Researcher: The site on LexA repressor from Alphaproteobacteria mixes hydrophobic helical surface with acidic and basic side chains, so a binder has to cover nonpolar groups while accommodating the charges beside them.

The target sequence is: MLTPRQHEALVFLAAYTKRTGYSPSFGEIAEALELASKSNVHRLIKALEERGYIRRLPNRSRAIEILKKPQGQKEQS

The starting antibody Fv is: VH: QVQLVQSGAEVKKPGASVKLSCKASGYTFTLSSINWVRQAPGQGLEWIGRIIRVIDDTSYAQKFQGRATLTADESTSTAYMELSSLRSEDTAVYFCARRDLLSPRIILDYWGQGTLVTVSS VL: DIQMTQSPSSLSASVGDRVTITCRASQSIGRRLNWYQQKPGKAPKLLIYAASSLESGVPSRFSGSGSGTDFTLTISSLQPEDFATYYCQQSYSLPYTFGQGTKVEIK

Computed backbone of the complex, before any changes:
Amino acid sequence: MLTPRQHEALVFLAAYTKRTGYSPSFGEIAEALELASKSNVHRLIKALEERGYIRRLPNRSRAIEILKKPQGQKEQS
Amino acid sequence: QVQLVQSGAEVKKPGASVKLSCKASGYTFTLSSINWVRQAPGQGLEWIGRIIRVIDDTSYAQKFQGRATLTADESTSTAYMELSSLRSEDTAVYFCARRDLLSPRIILDYWGQGTLVTVSS
Amino acid sequence: DIQMTQSPSSLSASVGDRVTITCRASQSIGRRLNWYQQKPGKAPKLLIYAASSLESGVPSRFSGSGSGTDFTLTISSLQPEDFATYYCQQSYSLPYTFGQGTKVEIK
Repeated sequence: MLTPRQHEALVFLAAYTKRTGYSPSFGEIAEALELASKSNVHRLIKALEERGYIRRLPNRSRAIEILKKPQGQKEQS
Repeated sequence: QVQLVQSGAEVKKPGASVKLSCKASGYTFTLSSINWVRQAPGQGLEWIGRIIRVIDDTSYAQKFQGRATLTADESTSTAYMELSSLRSEDTAVYFCARRDLLSPRIILDYWGQGTLVTVSS
Repeated sequence: DIQMTQSPSSLSASVGDRVTITCRASQSIGRRLNWYQQKPGKAPKLLIYAASSLESGVPSRFSGSGSGTDFTLTISSLQPEDFATYYCQQSYSLPYTFGQGTKVEIK
């Protein structure tokens, strides 16, 4: 369901937050994904938010909450 | 330092399954993915799949979908690959390799020593 | 799947020669191309990432270039320890795929 770039963004967000306890800046996301501009990062973050994978906390920098993971798929029940 | 140590060689008959292990040390296991790559004798490298433990995601090359199963145990920092319904063409050296999820590079920077799986009647 | 085609499949060269290996992708992969070196009985070792970036600890005689579909690995002055097989690998999309390899032999 996620595009490859959206998936990469989610992976980086999860790993970075696991290591540090806080979210990466958009500049750090751009660097990690080798994107030329922050506008590409804004699009990726918006797409993840619209699809319910993350939530941006208002008025807080570095405050992206991961709401769900893309289930790599095994039958669960 | 970063190290991936793989399980020993296996000899299997056609139709059997094999489960290979890859024990990681020297880094925080969940901050990397583990990729599996094989190499048949005298042939090139073939990517099988990867597991990204921090988001519980697995991906497989279509050729291996339904036959390969990738799992990991965070408590022992060990990744596993199971390959079922073995055939002679599955004879290969199987490598595990890691990718650092915090790196901007999509590279396989550390590799295990490889495990030879021989499938013969 | 993105097919990666290397040329040549093998070559022989003398110490000191400039060696060039090419890799072509079946569709554009941007700069998402890595080069690995593999010696017999060993795991592959990363040389070049992102088409042209040299991995730490890799001698400066190795260089990479290209983008899109056509890529080149160059060894500016071949050394005896460079006897190996070289693989390109695209990291643009799953499944990741490797070229078939180029075996470099020292005369």

Modeller: Every structure and outcome here is computed, not measured. Numbering runs sequentially along each chain; antibody residues are marked heavy or light, and the rest are the target's. Initially, the heavy loops cover the helix from H7 to R19, while light R32 pairs with E8.

Researcher: Call the best design so far the parent. How do heavy L31Q and I52Q together change affinity?

Modeller: They are predicted to lower it sharply. Heavy L31 in CDR-H1 rests against A15, K18 and R19, and heavy I52 in CDR-H2 against V11. The mutant has no reliable placement. Polar amides probably replace this hydrocarbon packing poorly, though neither mutation can be blamed alone.

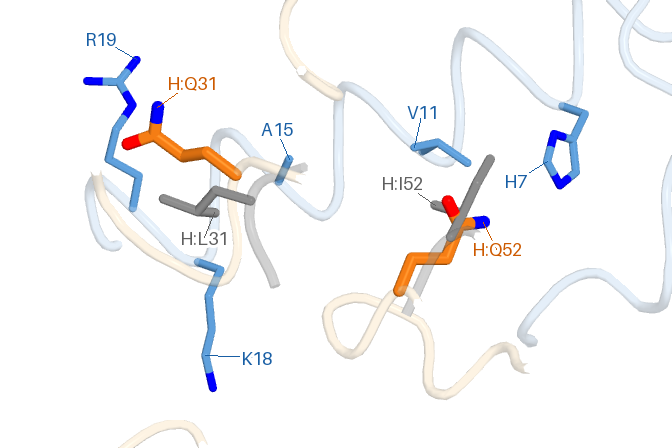
Heavy L31Q and I52Q, with old side chains gray, new ones orange, and target residues including V11, A15, K18 and R19 blue. Only one of the repeated predictions is pictured each time, with dashes for its possible hydrogen bonds; some don't hold up in repeat predictions, and the text doesn't count them.

Researcher: Is the mutant with heavy D57Y and L102I a better binder than the parent?

Modeller: No, it is predicted to be far poorer. Heavy D57 in CDR-H2 hydrogen-bonds to H7, and heavy L102 in CDR-H3 nestles among F12, A15, Y16 and R19. Tyrosine's bulk or isoleucine's earlier branch could spoil these fits, but the mutant's binding geometry is uncertain.

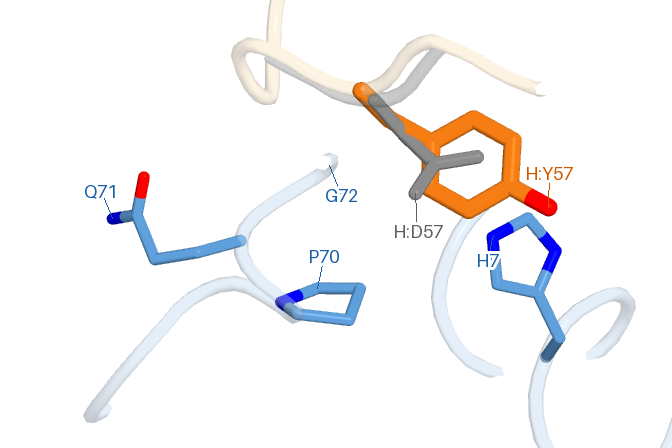
Heavy D57Y, laid onto the parent's pose, near target H7, P70, Q71 and G72.

Researcher: Does heavy I55Y make the binder weaker?

Modeller: Yes, much weaker in the prediction. This CDR-H2 isoleucine lies against H7, V11, K69 and P70. With tyrosine, no dependable pose emerges, suggesting that the space between helix and loop cannot take the ring.

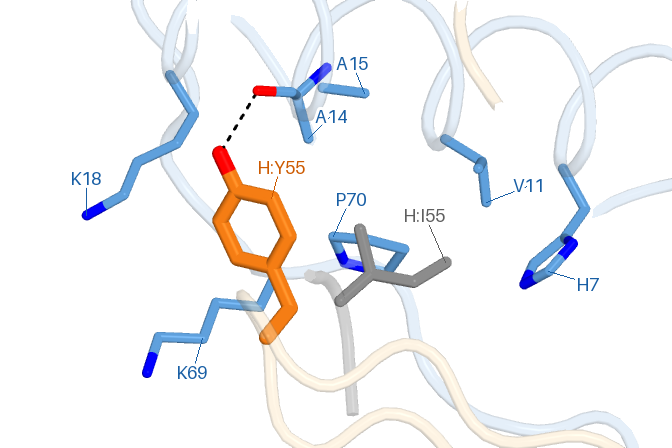
Heavy I55Y with target H7, V11, K69 and P70.

Researcher: What does heavy T58I do to affinity?

Modeller: It is predicted to leave it about unchanged. The CDR-H2 threonine only grazes G72 and Q73, and isoleucine finds no lasting partner, so little is at stake.

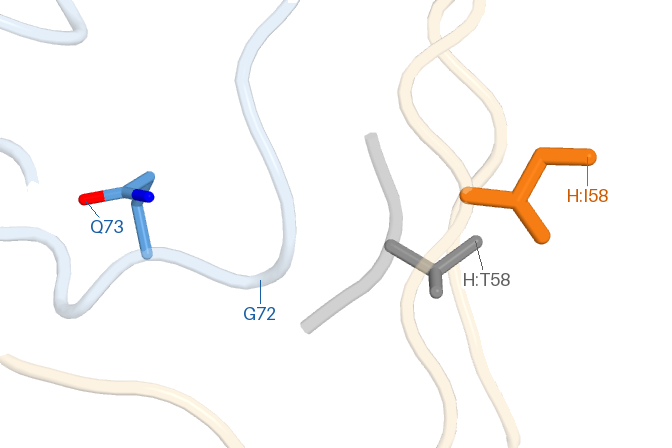
Heavy T58I with target G72 and Q73.

Researcher: Does the heavy I52L mutant bind better than the parent?

Modeller: No, its computed binding is poorer. Leucine loses the contact with V11, and heavy I55 leaves H7. Heavy T30 gains K18 and heavy R99 pairs with E8, apparently without compensating. Since leucine and isoleucine are isomers, shape seems to matter here beyond hydrophobicity.

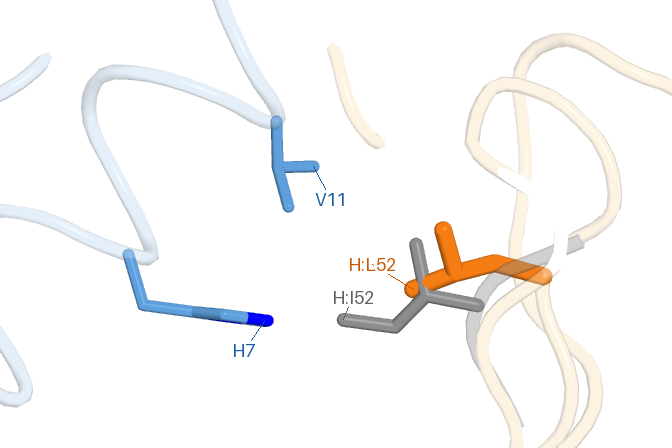
Heavy I52L with target H7 and V11.

Researcher: Does heavy I106R weaken binding?

Modeller: No, it is predicted to strengthen it. The CDR-H3 isoleucine hardly reaches E8, whereas arginine forms a salt bridge with it. A long, positive side chain plausibly suits this acidic spot better than a short hydrocarbon. This mutant becomes the parent.

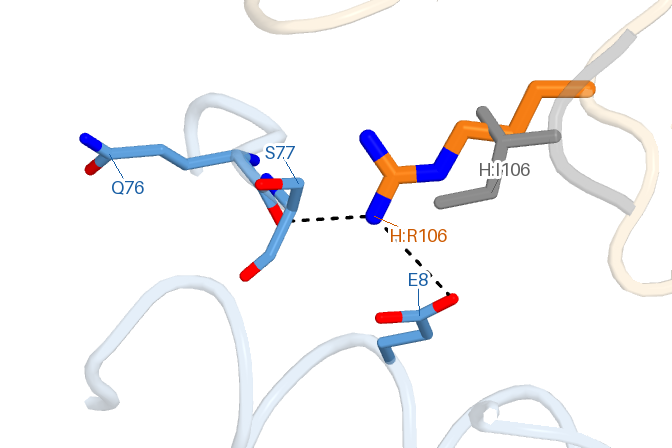
Heavy I106R with target E8, Q76 and S77.

Researcher: How do heavy T30Y and L102W affect affinity?

Modeller: Predicted affinity falls steeply. Heavy T30 in CDR-H1 merely brushes K18, while heavy L102 fits against F12, A15, Y16 and R19. The mutant cannot be placed with confidence. Tryptophan may overfill that patch, but the tyrosine could also contribute.

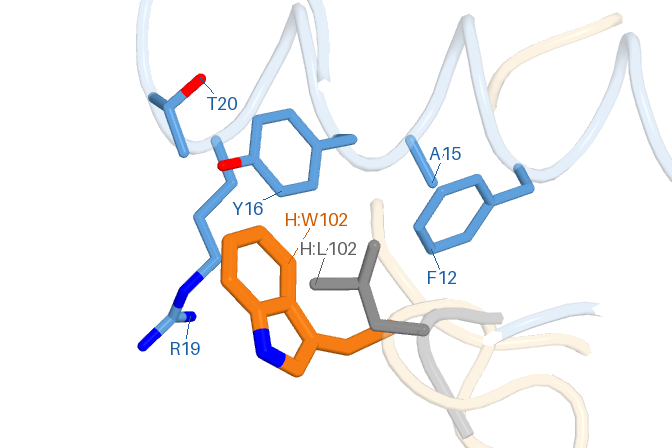
Heavy L102W with target F12, A15, Y16 and R19.

Researcher: Is the heavy I55W mutant a better binder?

Modeller: No, it is expected to be far poorer. In this parent the isoleucine contacts V11 and P70, and tryptophan leaves the complex without a trustworthy arrangement. Together with the tyrosine result, that suggests too little room for large aromatics.

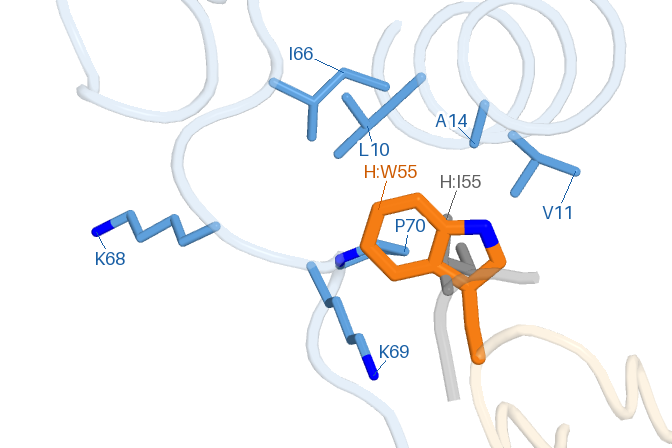
Heavy I55W with target L10, V11, A14 and P70.

Researcher: Do light S93G and P95Q make a weaker binder?

Modeller: A stronger one, in fact, by prediction. Neither original CDR-L3 residue holds the target steadily; light G93 now skims P4, and light Q95 skims K74 and Q76. The pose shifts: heavy R106 gains a salt bridge to E34 and a hydrogen bond to the A32 backbone, and light R32 pairs with E8. Adding glycine and removing proline may let the loop relax, helping indirectly. Both mutations carry forward.

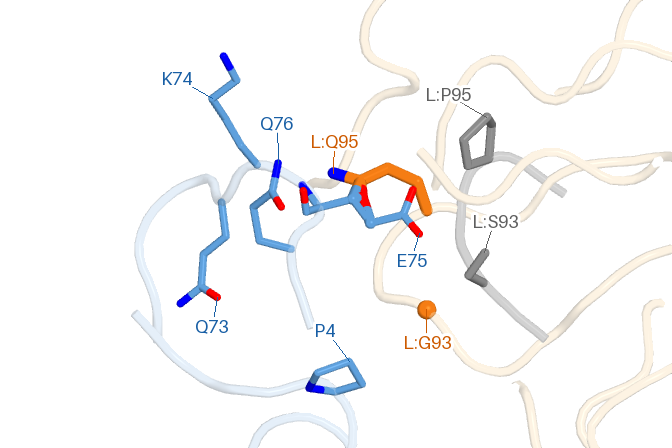
Light S93G and P95Q with target P4, K74 and Q76.

Researcher: How does affinity respond to light I29V with L94F?

Modeller: Computed affinity stays about level. Light position 29, in CDR-L1, has no stable contact either way. Light L94 in CDR-L3 touches P4 and H7; phenylalanine adds T3, Q73, K74 and a backbone hydrogen bond to E75. Light R32 loses a salt bridge to E34, perhaps offsetting that.

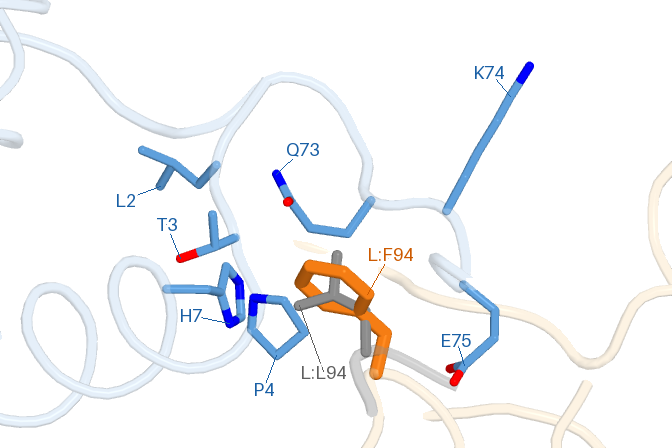
Light L94F with target T3, P4, H7, Q73, K74 and E75.

Researcher: Does light S91N with L94F bind better than the parent?

Modeller: No, they are predicted to be on par. Neither serine nor asparagine at light 91 in CDR-L3 engages the target consistently. The phenylalanine keeps P4 and H7 and adds T3, without evident benefit.

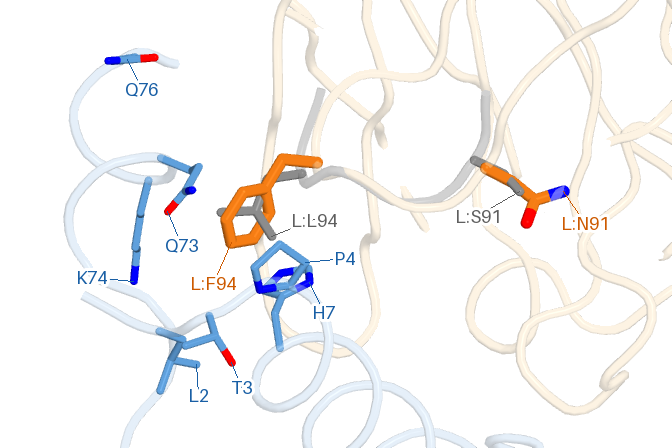
Light S91N and L94F with target T3, P4 and H7.

Researcher: Is binding weaker with light G93A and L94F?

Modeller: Not weaker, just equivalent in the prediction. Alanine gives up glycine's faint touch on P4, and phenylalanine again adds T3. Heavy R106 releases A32 and E34, and light R32 releases E8, which heavy R99 picks up. These exchanges may roughly cancel.

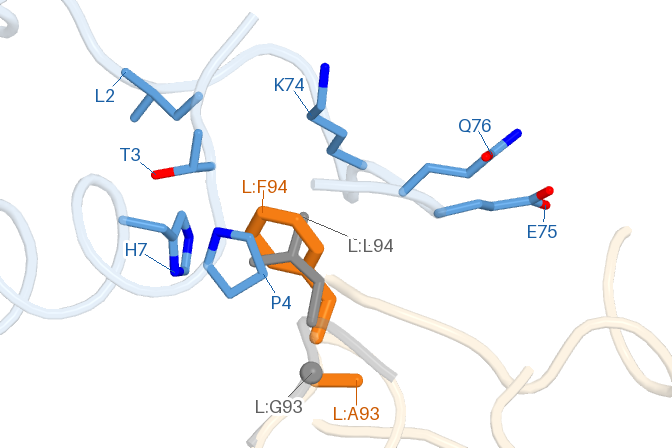
Light G93A and L94F with target T3, P4 and H7.

Researcher: How do heavy D56N and R106Y change affinity?

Modeller: Little change is expected. Heavy D56 in CDR-H2 trades its K69 salt bridge for asparagine packing against K74, while heavy V54 and I55 take up contact with K69. Heavy Y106 loses the bridges to E8 and E34 but lies against E8 and A32, keeping the hydrogen bond to the A32 backbone. Packing and hydrogen bonding can apparently stand in for charge here. The parent keeps its aspartate and arginine.

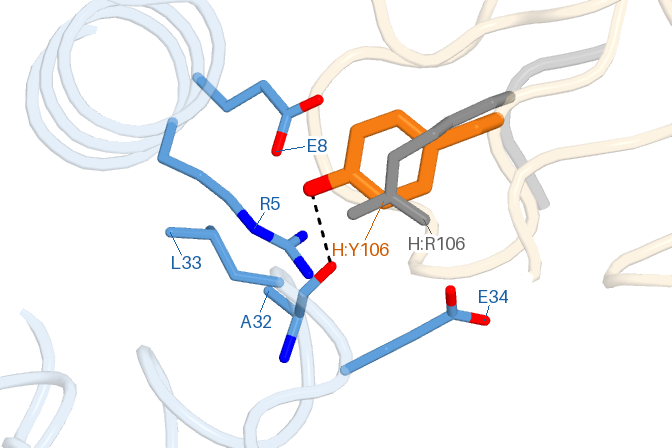
Heavy R106Y with target E8, A32 and E34.

Researcher: Does light L94F alone give a better binder?

Modeller: No, its modelled binding matches the parent's. The ring extends beyond P4 and H7 to T3, Q73, K74 and E75, while heavy D56 loses packing against K69. The added contacts lie near the target's chain ends, which may be too mobile to reward them. Leucine stays.

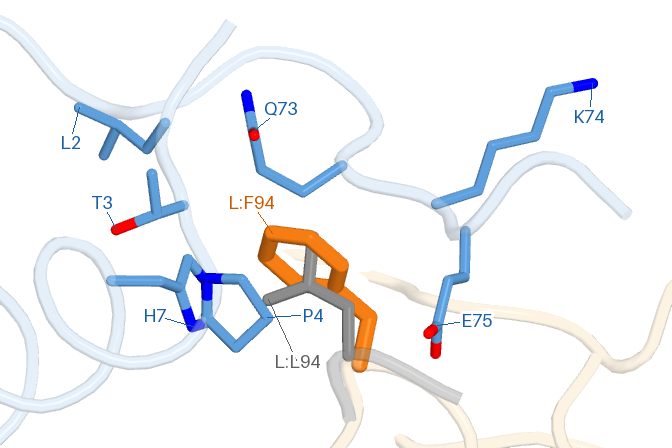
Light L94F with target T3, P4, H7, Q73, K74 and E75.

Researcher: Do light G30S and Q95L weaken the binder?

Modeller: No, predicted binding is comparable. Light position 30 in CDR-L1 has no persistent contact before or after, and leucine drops only glutamine's glancing approach to K74 and Q76. That amide therefore seems dispensable.

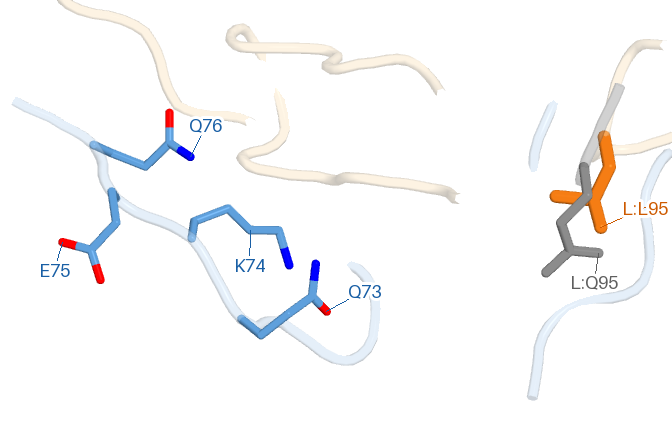
Light Q95L with target K74 and Q76.

Researcher: What happens to affinity with heavy L101I and light Y92F?

Modeller: It is predicted to drop. Heavy I101 in CDR-H3 still meets V11 and A15, while the light 92 ring in CDR-L3 moves its marginal contact from P4 to R5. The antibody repositions: heavy V54 gains A15 and heavy I55 gains L10 and A14, but heavy P104 leaves A32, and salt bridges break from heavy E74 to K18 and heavy R106 to E34. Either the altered branching or the missing hydroxyl could be responsible.

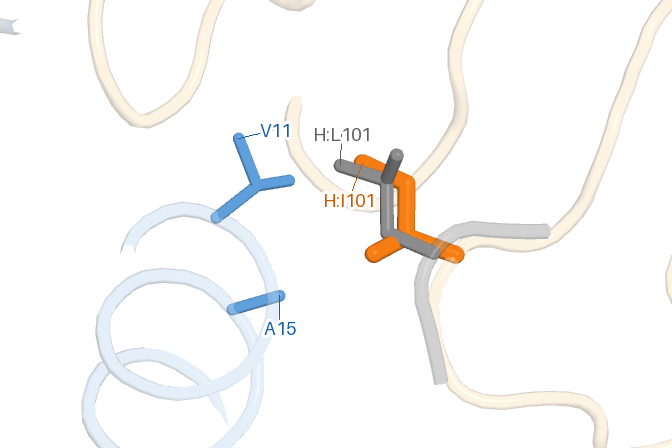
Heavy L101I with target V11 and A15.

Researcher: Is the mutant with heavy T58L and light R32I better than the parent?

Modeller: Yes, it is the better binder by prediction. Heavy L58 just reaches Q71, where threonine had no steady partner. Light R32 in CDR-L1 paired with E8 and E34 and hydrogen-bonded to the L33 backbone, but sat near the positive R5; isoleucine gives all this up. Heavy R99 now pairs with E8 and light Y92 settles on P4, while heavy R106 loses A32 and E34, and light L94 loses P4. Relief of charge repulsion may explain the gain, though neither mutation is isolated. Both enter the parent.

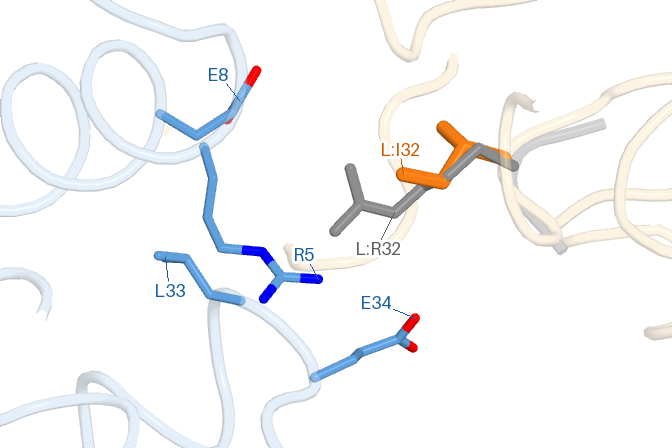
Light R32I with target R5, E8, L33 and E34.

Researcher: Does heavy R99N make binding weaker?

Modeller: Yes, weaker binding is predicted. Asparagine at this CDR-H3 position is short and neutral, and the E8 salt bridge disappears, as does light Y92's contact with P4. Heavy L58, Y60 and Q65 gain contacts with Q73, which seem a poor substitute.

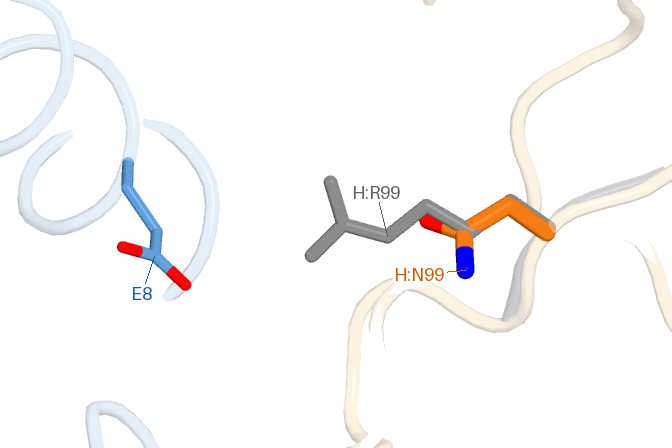
Heavy R99N with target E8.

Researcher: Which design is best overall?

Modeller: The one carrying heavy T58L and I106R with light R32I, S93G and P95Q. It is predicted to bind far better than the start, with a confidently modelled interface.

Its sequence is: VH: QVQLVQSGAEVKKPGASVKLSCKASGYTFTLSSINWVRQAPGQGLEWIGRIIRVIDDLSYAQKFQGRATLTADESTSTAYMELSSLRSEDTAVYFCARRDLLSPRRILDYWGQGTLVTVSS VL: DIQMTQSPSSLSASVGDRVTITCRASQSIGRILNWYQQKPGKAPKLLIYAASSLESGVPSRFSGSGSGTDFTLTISSLQPEDFATYYCQQSYGLQYTFGQGTKVEIK

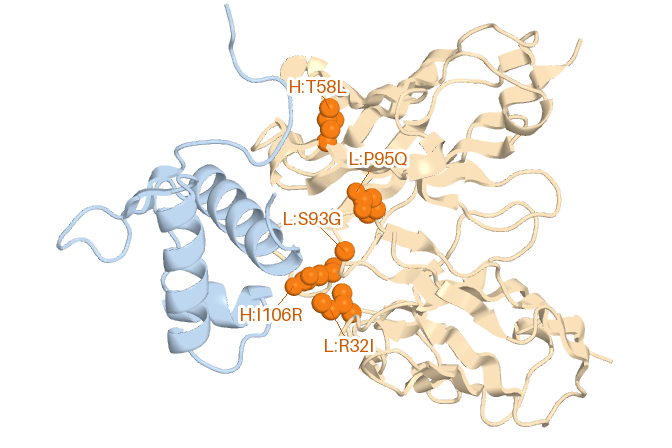
The whole final complex, with the target pale blue, the binder pale orange and side chains that differ from the start as orange spheres.

Researcher: What does this target want from a binder?

Modeller: The predictions favor closely fitted aliphatic side chains along the helix: heavy I52, I55 and L101 around V11, and heavy L31, V54 and L102 around A15. At the edges, heavy D57 hydrogen-bonds to H7, heavy D56 pairs with K69, heavy P104 covers A32 and E34, and light Y92 and L94 meet P4 and H7. For E8 they favor arginine at heavy 99 and 106, although tyrosine at heavy 106 is tolerated alongside heavy D56N.

They argue against large aromatics at heavy 55, leucine at heavy 52 and losing the arginine at heavy 99. Paired mutations suggest, less firmly, preserving heavy L31, D57, L101 and L102 and keeping positive charge at light 32 away from R5. Extra contacts with the target's chain ends bring no predicted gain by themselves.